Student: The target is the small ubiquitin-related modifier (SUMO) of a flowering plant: MSGIPNSEQEETKPSTDQLVHINLKVKDQNQNEVFFRIKRNTQLKKLMTAYCDRQSVDPNTIVFLFDGRRLKETQTPEELDMEDGDEIDAMLHQTGGSTI

The starting antibody Fv is: VH: EVQLVESGAEVKKPGSSVKVSCKASGGSKRSGRDSWVRQAPGQGLEWMGGISTSLGTTNYAQKFQGRVTITADRSTSTVYMELSGLRSEDTAVYYCARRDRENRRVPQGLWGRGTLVTVSS VL: QSVLTQPPSASGTPGQRVTISCSGSSSLFFYFYVYWYQQLPGTAPKLLIYRNDERPSGVPDRFSGSKSGTSASLAISGLRSEDEADYYCATTDFNSGRRVFGGGTKLTVL

Predicted starting complex, target first:
């Protein structure tokens, strides 16, 4: 698991790197947390793919939420007004026409 | 400590428009998610819409689609809600609300005091 | 469109535990987060519970939330006279991203 939550949490003065990159926490229904560092203009597909790979889960079974809204792969942290340390929820998804 | 300061009360005639402002004080210059919620006298809370201030992307409640316009001015940390075609049933307190970025970043965790808009002939 | 249904009123005596229900009309309610707001007379709403059962800083732990199936509940233990207020549940529609409030519950402390 990636999860080296070190220098960013104590940073009080923004740098150029912090204005371009943010750290996001992905939290599942079992309270497991995985941290990702991405650029604010990067599509969230990159984070979602990396999460599913690291957790060995089928991407089609996971829904990602931010502020209670379903995230789309093409969205970016910038367009969603995400900030450093924001949380994304990873939830088990029920598919249409099937209970699982 | 961030506070949301709304514009003052207004009295409007039917058929006119109102534009309510909401300014963050206490140094919140960053882009955010702001929303507007109204409450008619003796009635419940009604979500009107919201805006992503960084890109100006809006999402409106179906009831207000076509009558409400939410805009943002990032340079002044101010968000505006304009409601057109006013009727007497639009008499309400209009609240702005945003994520409380200092308290677990909860959505609609920080609220303005409300702006009373009275629509009367 | 999602609809949230709350009882219009509830009551209790000091020290009791009171629950306020919130029912979703959509079959997708399972995926929706439920939020609870307290509105004291003449004031703006205050968030009590977010994401079904989490409390913001500063909210006493005698306020708790839960969600099961198509229903959610706010529980207030150790009821106090200052808890007399209107309580609203809210959610975000999973697909549209639009927010919805329940009709509200007026809590009277006897």
């Amino acid at each position: 698991m990636s999860g080296i939550p070190n220098s960013e949490q104590e940073e009080t003065k923004p740098s150029t790197d912090q204005l371009v990159h943010i750290n996001l926490k992905v939290k599942d229904q079992n309270q497991n947390e995985v941290f990702f560092r991405i650029k604010r203009n990067t599509q969230l597909k990159k984070l979602m793919t990396a999460y599913c790979d690291r957790q060995s889960v089928d991407p089609n079974t996971i829904v990602f939420l931010f502020d209670g809204r379903r995230l789309k792969e093409t969205q970016t942290p910038e367009e969603l007004d995400m900030e450093d340390g924001d949380e994304i929820d990873a939830m088990l998804h029920q598919t249409g026409g099937s209970t699982i | 400590e961030v506070q949301l300061v709304e514009s003052g009360a207004e009295v409007k005639k039917p058929g006119s428009s109102v534009k309510v402002s909401c300014k963050a004080s206490g140094g919140s210059k960053r882009s955010g998610r702001d929303s507007w919620v109204r409450q008619a006298p003796g009635q419940g809370l009604e979500w009107m819409g919201g805006i992503s201030t960084s890109l100006g992307t809006t999402n409106y409640a179906q009831k207000f689609q076509g009558r409400v316009t939410i805009t943002a001015d990032r340079s002044t940390s101010t968000v505006y809600m304009e409601l057109s075609g006013l009727r007497s049933e639009d008499t309400a307190v209009y609240y702005c609300a945003r994520r409380d970025r200092e308290n677990r970043r909860v959505p609609q965790g920080l609220w303005g005091r409300g702006t009373l808009v009275t629509v009367s002939s | 469109q999602s609809v949230l249904t709350q009882p219009p009123s509830a009551s209790g005596t000091p020290g009791q535990r009171v629950t306020i229900s919130c029912s979703g009309s959509s079959s997708l309610f399972f995926y929706f987060y439920v939020y609870w707001y307290q509105q004291l007379p003449g004031t703006a709403p205050k968030l009590l519970i977010y994401r079904n059962d989490e409390r913001p800083s500063g909210v006493p732990d005698r306020f708790s939330g839960s969600k099961s199936g198509t229903s959610a509940s706010l529980a207030i233990s150790g009821l106090r006279s200052e808890d007399e207020a209107d309580y609203y549940c809210a959610t975000t529609d999973f697909n549209s991203g639009r927010r919805v409030f329940g009709g509200g519950t007026k809590l009277t402390v006897l």

Where do they meet?

Tutor: The heavy chain faces acidic loops around D67 and D81 to D86, while the light chain covers strand residues V63, L65, E87 and D89. H: and L: mark the antibody's chains, numbered sequentially; unprefixed residues are the target's. All structures and outcomes here are predictions, with no measured affinities behind them.

Student: H:S52 hydrogen-bonds to E79 and D81, and L:F94 rests on V63, L65 and R70. What do H:S52P and L:F94L do?

Tutor: The mutant ranks worse, with no reliable pose. Proline lacks serine's hydroxyl and leucine offers less surface, so either could be responsible.

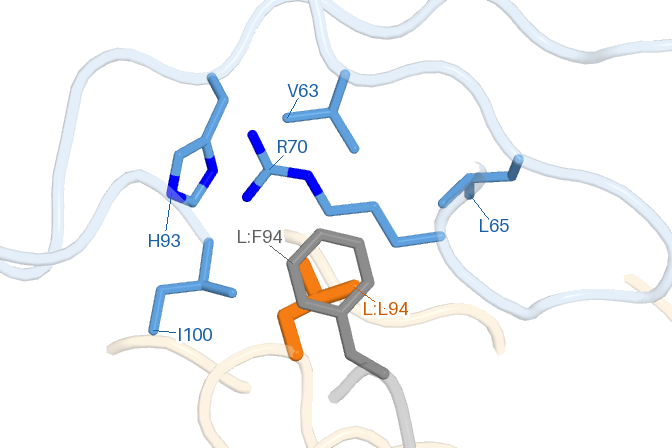
L:F94L near V63, L65 and R70, with the old side chain gray, the new one orange and target residues blue. The close-ups each come from a single predicted structure, whose polar contacts are dashed; the text counts only contacts that most of the models share.

Student: What about H:R105G, L:Y31S and L:Y33N? The arginine pairs with D86, L:Y31 touches Q94, and L:Y33 contacts L65, G68 and D89.

Tutor: Predicted binding is essentially unchanged, but the antibody docks differently. L:N33 hydrogen-bonds to E78 and D81, while the other two only graze the target. The old contacts may therefore still matter in the original pose.

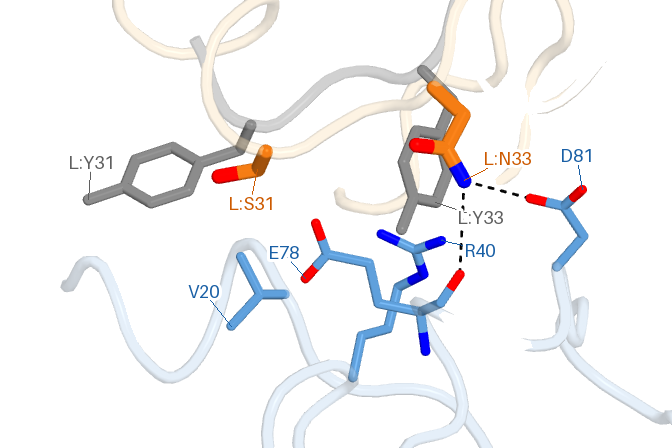
L:Y33N and L:Y31S near R40, E78 and D81, with the old binder laid onto the new pose.

Student: And H:R33M, H:S54L and L:Y31N? H:R33 bonds to the L80 backbone near the like-charged R69, H:S54 to D81, and L:Y31 to Q94.

Tutor: It ranks about the same, in a shifted pose. H:M33 lies against R69, H:L54 against L80 and D81, and L:N31 keeps the Q94 bond. Relieved repulsion and a new H:R30 salt bridge may offset lost hydrogen bonds to D81.

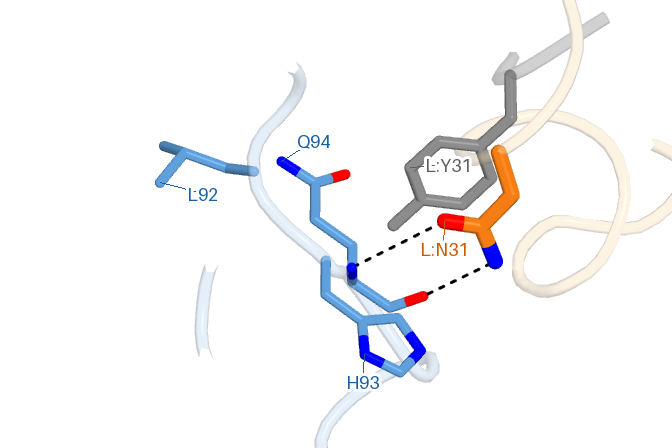
L:Y31N beside L92, H93 and Q94.

Student: Take H:S54R, H:R104S, L:Y31F and L:F32L. H:S54 and L:Y31 bond to D81 and Q94; the others have no steady contact.

Tutor: Together they are predicted to strengthen binding, and this becomes the current lead. H:R54 forms a salt bridge with D81 and bonds to the E78 backbone, despite nearby R40. L:F31 settles on H93. Charge pairing plausibly helps, though no mutation is isolated.

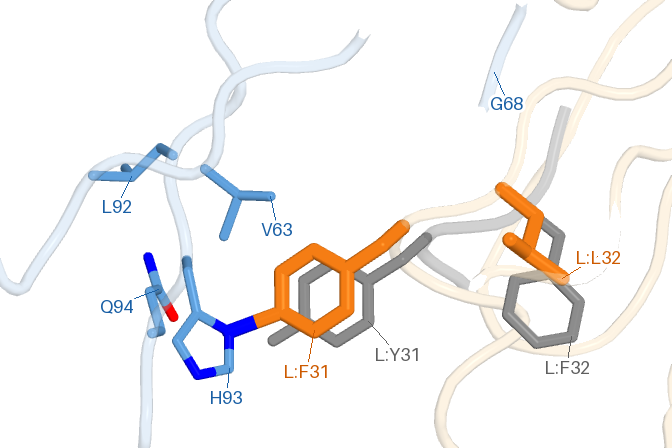
L:Y31F and L:F32L with V63, L92, H93 and Q94.

Student: How do H:R54K, H:L55Y and H:R105I fare? The old residues meet D81, E79 and D86, respectively.

Tutor: Predicted binding is sharply reduced, and no dependable pose emerges. Isoleucine cannot pair with D86, lysine offers fewer hydrogen-bonding options than arginine, and tyrosine may crowd E79. Any could contribute.

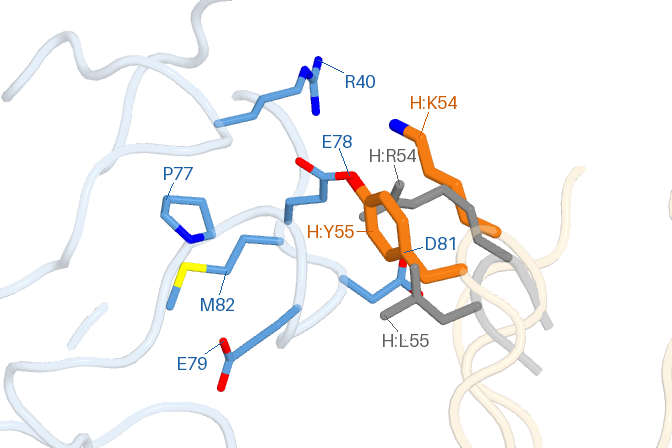
H:R54K and H:L55Y near E78, E79 and D81.

Student: H:R101 pairs with E83, H:P107 touches D67, and L:Y33 contacts D89 and M91. What of H:R101Y, H:P107A and L:Y33K?

Tutor: That is inferior by the score, with an uncertain pose. Losing the E83 salt bridge or loosening the loop might outweigh anything lysine offers D89.

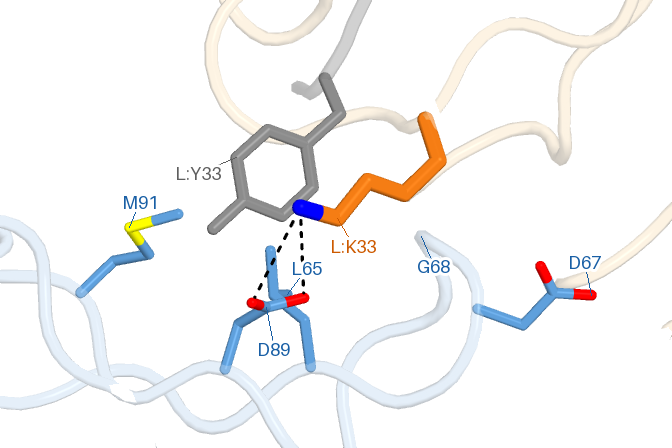
L:Y33K among L65, D89 and M91.

Student: Consider H:R54S, L:F30M, L:F31V and L:Y35L. H:R54 pairs with D81, L:F31 covers H93, L:Y35 grazes D67 and G68, and L:F30 has no steady partner.

Tutor: It ranks much worse and cannot be placed reliably. Serine restores the starting residue, but three aromatic rings also go, so the lost charge need not be the cause.

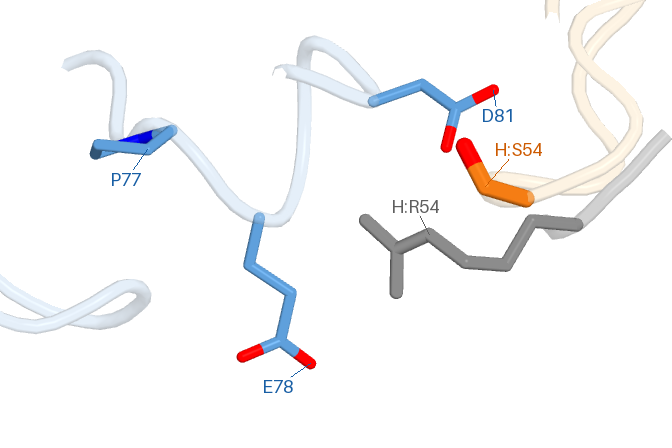
H:R54S near P77, E78 and D81, with the mutant laid onto the earlier design's pose.

Student: And H:R54N, H:R105S, L:F30L and L:Y33W? The arginines pair with D81 and D86, L:F30 is free, and L:Y33 meets D89 and M91.

Tutor: These are predicted to impair binding severely, leaving the pose unresolved. Neutral residues cannot replace the salt bridges, and tryptophan may be too bulky here.

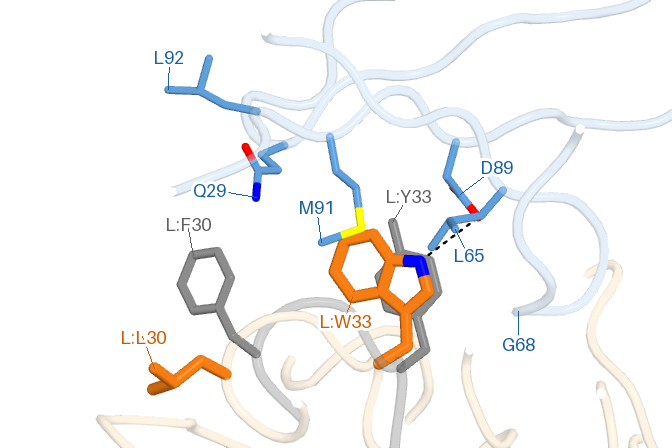
L:Y33W and L:F30L with L65, D89, M91 and L92.

Student: What about L:Y33F and L:N95D? The tyrosine hydrogen-bonds to D89, and the asparagine brushes R69.

Tutor: Predicted binding is improved, and both enter the current lead. L:F33 lies against L65 and D89, so the hydroxyl appears dispensable. L:D95 has no steady contact, though its charge might suit nearby R69 and R70.

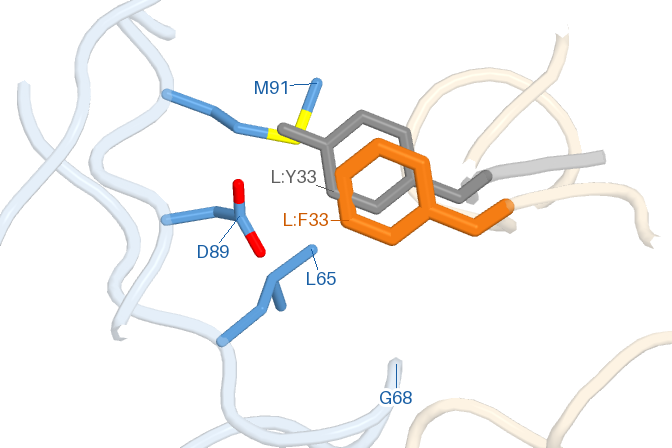
L:Y33F beside L65, D89 and M91.

Student: H:R99 pairs with D67 and D86, and L:F31 covers V63, M91 and H93. What happens with H:R99N and L:F31L?

Tutor: The ranking hardly moves, so the current lead stays. H:N99 loses contact, L:L31 keeps M91 and H93, and H:R105 leaves D86 for K27 and E87. The contacts don't explain why so much lost charge pairing is tolerated.

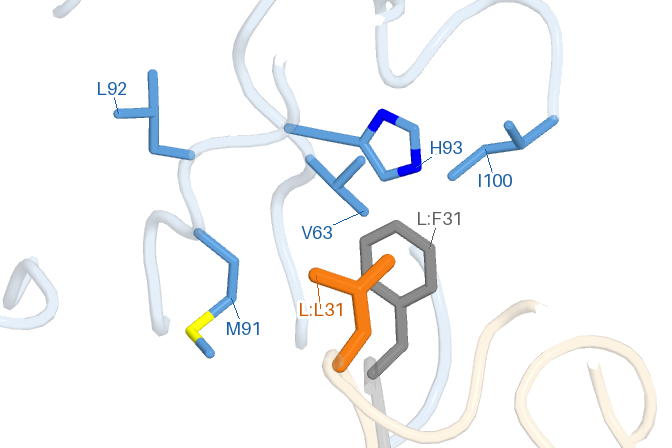
L:F31L near V63, M91 and H93.

Student: And H:S52L with L:F33T? The serine bonds to D81, and the ring touches L65 and D89.

Tutor: This mutant is superior by the score and becomes the current lead. H:L52 nestles against L80, while L:T33 just skims G68. Nonpolar contact with L80 may be worth more than the hydrogen bond, or the smaller threonine may ease the fit.

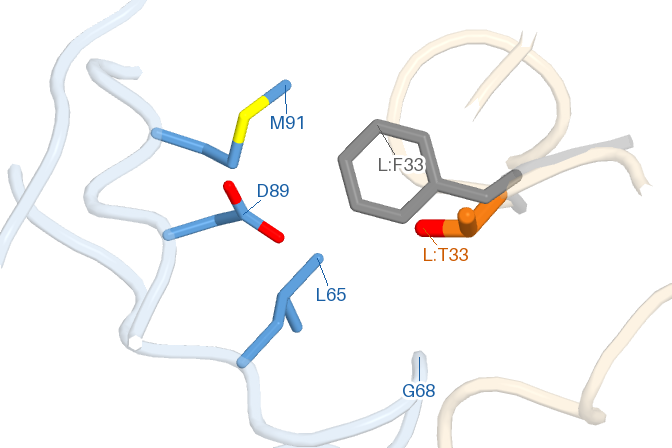
L:F33T with L65, G68, D89 and M91.

Student: L:R51 pairs with E87 and D89, while L:T92 lies along D67, G68 and R69. How about L:R51N and L:T92Y?

Tutor: They are predicted to weaken binding greatly, with no trustworthy pose. Asparagine gives up the charge facing those acids, and tyrosine probably struggles to fit against the G68 turn.

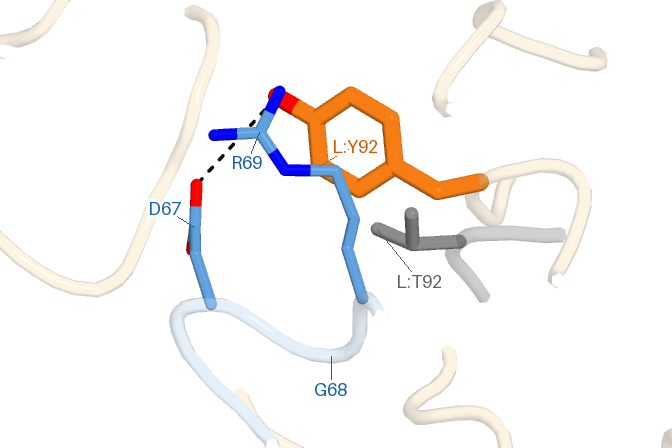
L:T92Y beside D67, G68 and R69.

Student: Take H:R30G, H:G32R and L:T92N. H:R30 pairs with E83, H:G32 grazes D81, and L:T92 bonds to the D67 backbone.

Tutor: It ranks better, and all three join the current lead. H:G30 makes no contact, but H:R32 bridges both D81 and E83, despite R40 nearby. L:N92 rests on G68. The positive charge seems better placed, although the light-chain change could contribute.

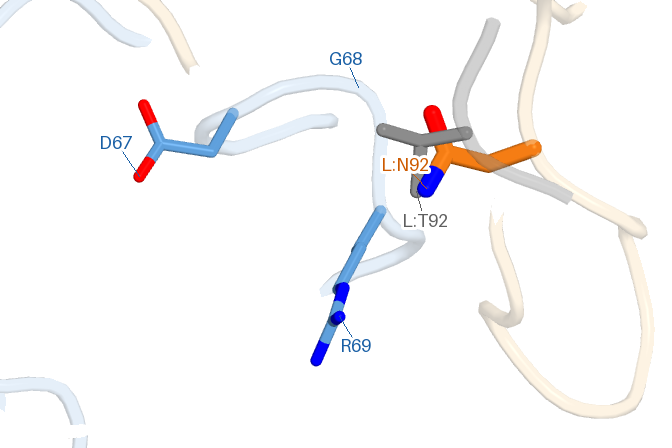
L:T92N beside D67, G68 and R69.

Student: What of H:D34V, L:R98D and L:R99I? Only L:R99 touches the target, brushing D67.

Tutor: Predicted binding is about unchanged, and the current lead stands. L:D98 grazes R69, the others stay clear, and H:R33 loses a salt bridge to D67. These positions look peripheral.

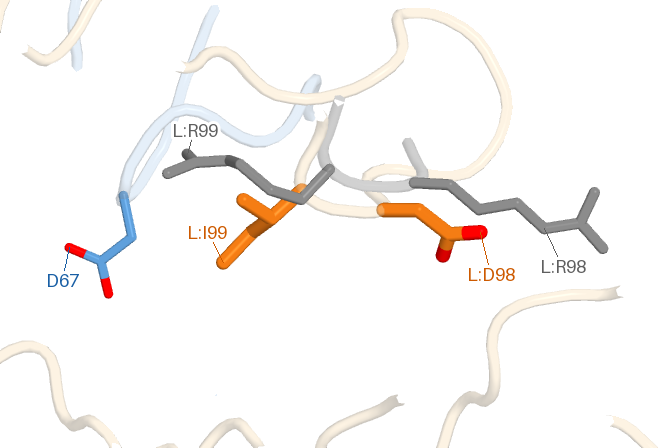
L:R99I and L:R98D, shown with D67.

Student: And H:R32Q, L:F31L and L:T33S? H:R32 bridges D81 and E83, L:F31 spans V63 and M91 to H93, and L:T33 now touches L65 and M91.

Tutor: The mutant is far inferior by the score. H:Q32 only brushes D81, L:L31 keeps just H93, and L:S33 skims D89. Since L:F31L was tolerated in an earlier combination, suspicion falls on the lost charge or on shrinking both light-chain residues together.

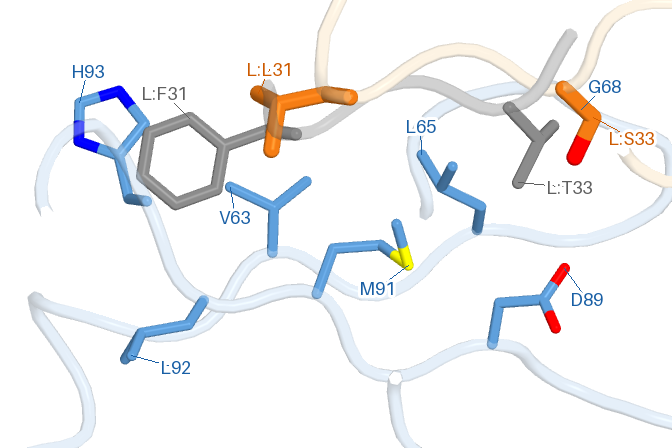
L:F31L and L:T33S with V63, L65, M91 and H93.

Student: Consider H:L55R, L:F30M, L:D53S and L:G97M. The old residues touch E79, H93, Q31 (faintly) and R69, respectively.

Tutor: Predicted binding is greatly reduced, and the pose is unreliable. Even beside E79, an added arginine is no guarantee. Methionine might also distort the loop where glycine's backbone bonds to R69, but the causes cannot be separated.

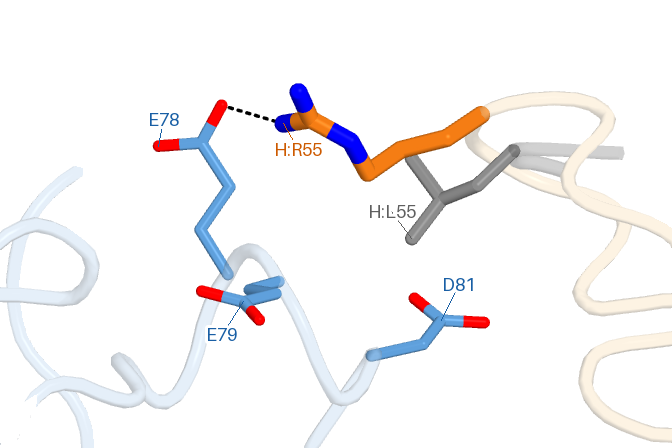
H:L55R near E78, E79 and D81.

Student: What about H:R99N, H:R105N and L:R51H? H:R99 pairs with D67, E83 and D86, H:R105 with D86, and L:R51 with E87 and D89.

Tutor: This ranks worse. H:N99 hydrogen-bonds to D67, H:N105 loses contact, and L:H51 hardly reaches D89. H:R99N was tolerated while the other two arginines remained, so their loss, or the combined drop in charge, probably matters.

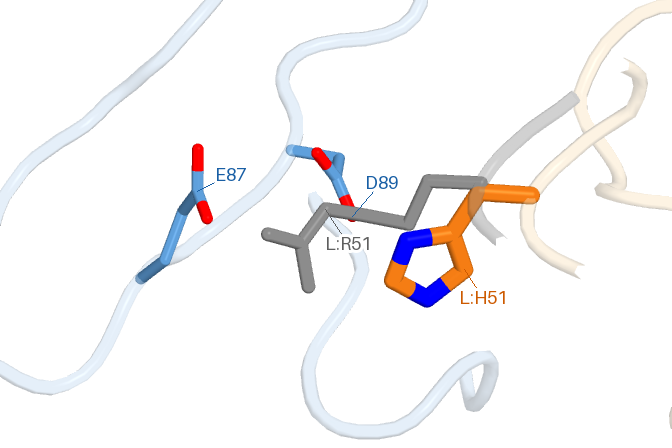
L:R51H beside E87 and D89.

Student: Which design is best overall?

Tutor: The current lead, completed by H:R30G, H:G32R and L:T92N. It ranks far better than the start and has a confidently predicted interface: VH: EVQLVESGAEVKKPGSSVKVSCKASGGSKGSRRDSWVRQAPGQGLEWMGGILTRLGTTNYAQKFQGRVTITADRSTSTVYMELSGLRSEDTAVYYCARRDRENSRVPQGLWGRGTLVTVSS VL: QSVLTQPPSASGTPGQRVTISCSGSSSLFFFLTVYWYQQLPGTAPKLLIYRNDERPSGVPDRFSGSKSGTSASLAISGLRSEDEADYYCATNDFDSGRRVFGGGTKLTVL

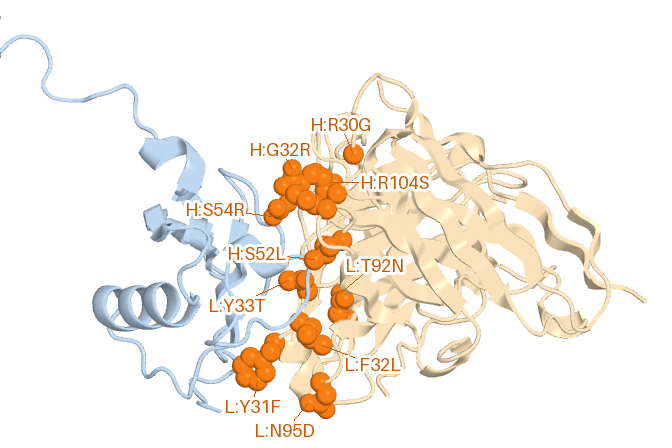
The whole final complex, with the target pale blue, the binder pale orange and side chains that differ from the start as orange spheres.

Student: So what does this target want from a binder?

Tutor: The predictions favor arginines facing its acids: H:R32 and H:R54 at D81, H:R32 and H:R101 at E83, H:R33, H:R99 and H:R105 around D67 and D86, and L:R51 at E87 and D89. They also favor leucines at H:52 and H:55, against L80 and E79, and phenylalanines at L:30, L:31 and L:94, over the patch formed by V63, M91 and H93. Threonine suffices at L:33, compact L:N92 suits the G68 turn, and L:D95 and L:G97 meet R70 and the R69 backbone.

They disfavor stripping several interface arginines, shrinking several nonpolar contacts at once, and adding bulk at L:92 or L:97. Because every mutant combines changes, these patterns are firmer than the credit given to any single residue.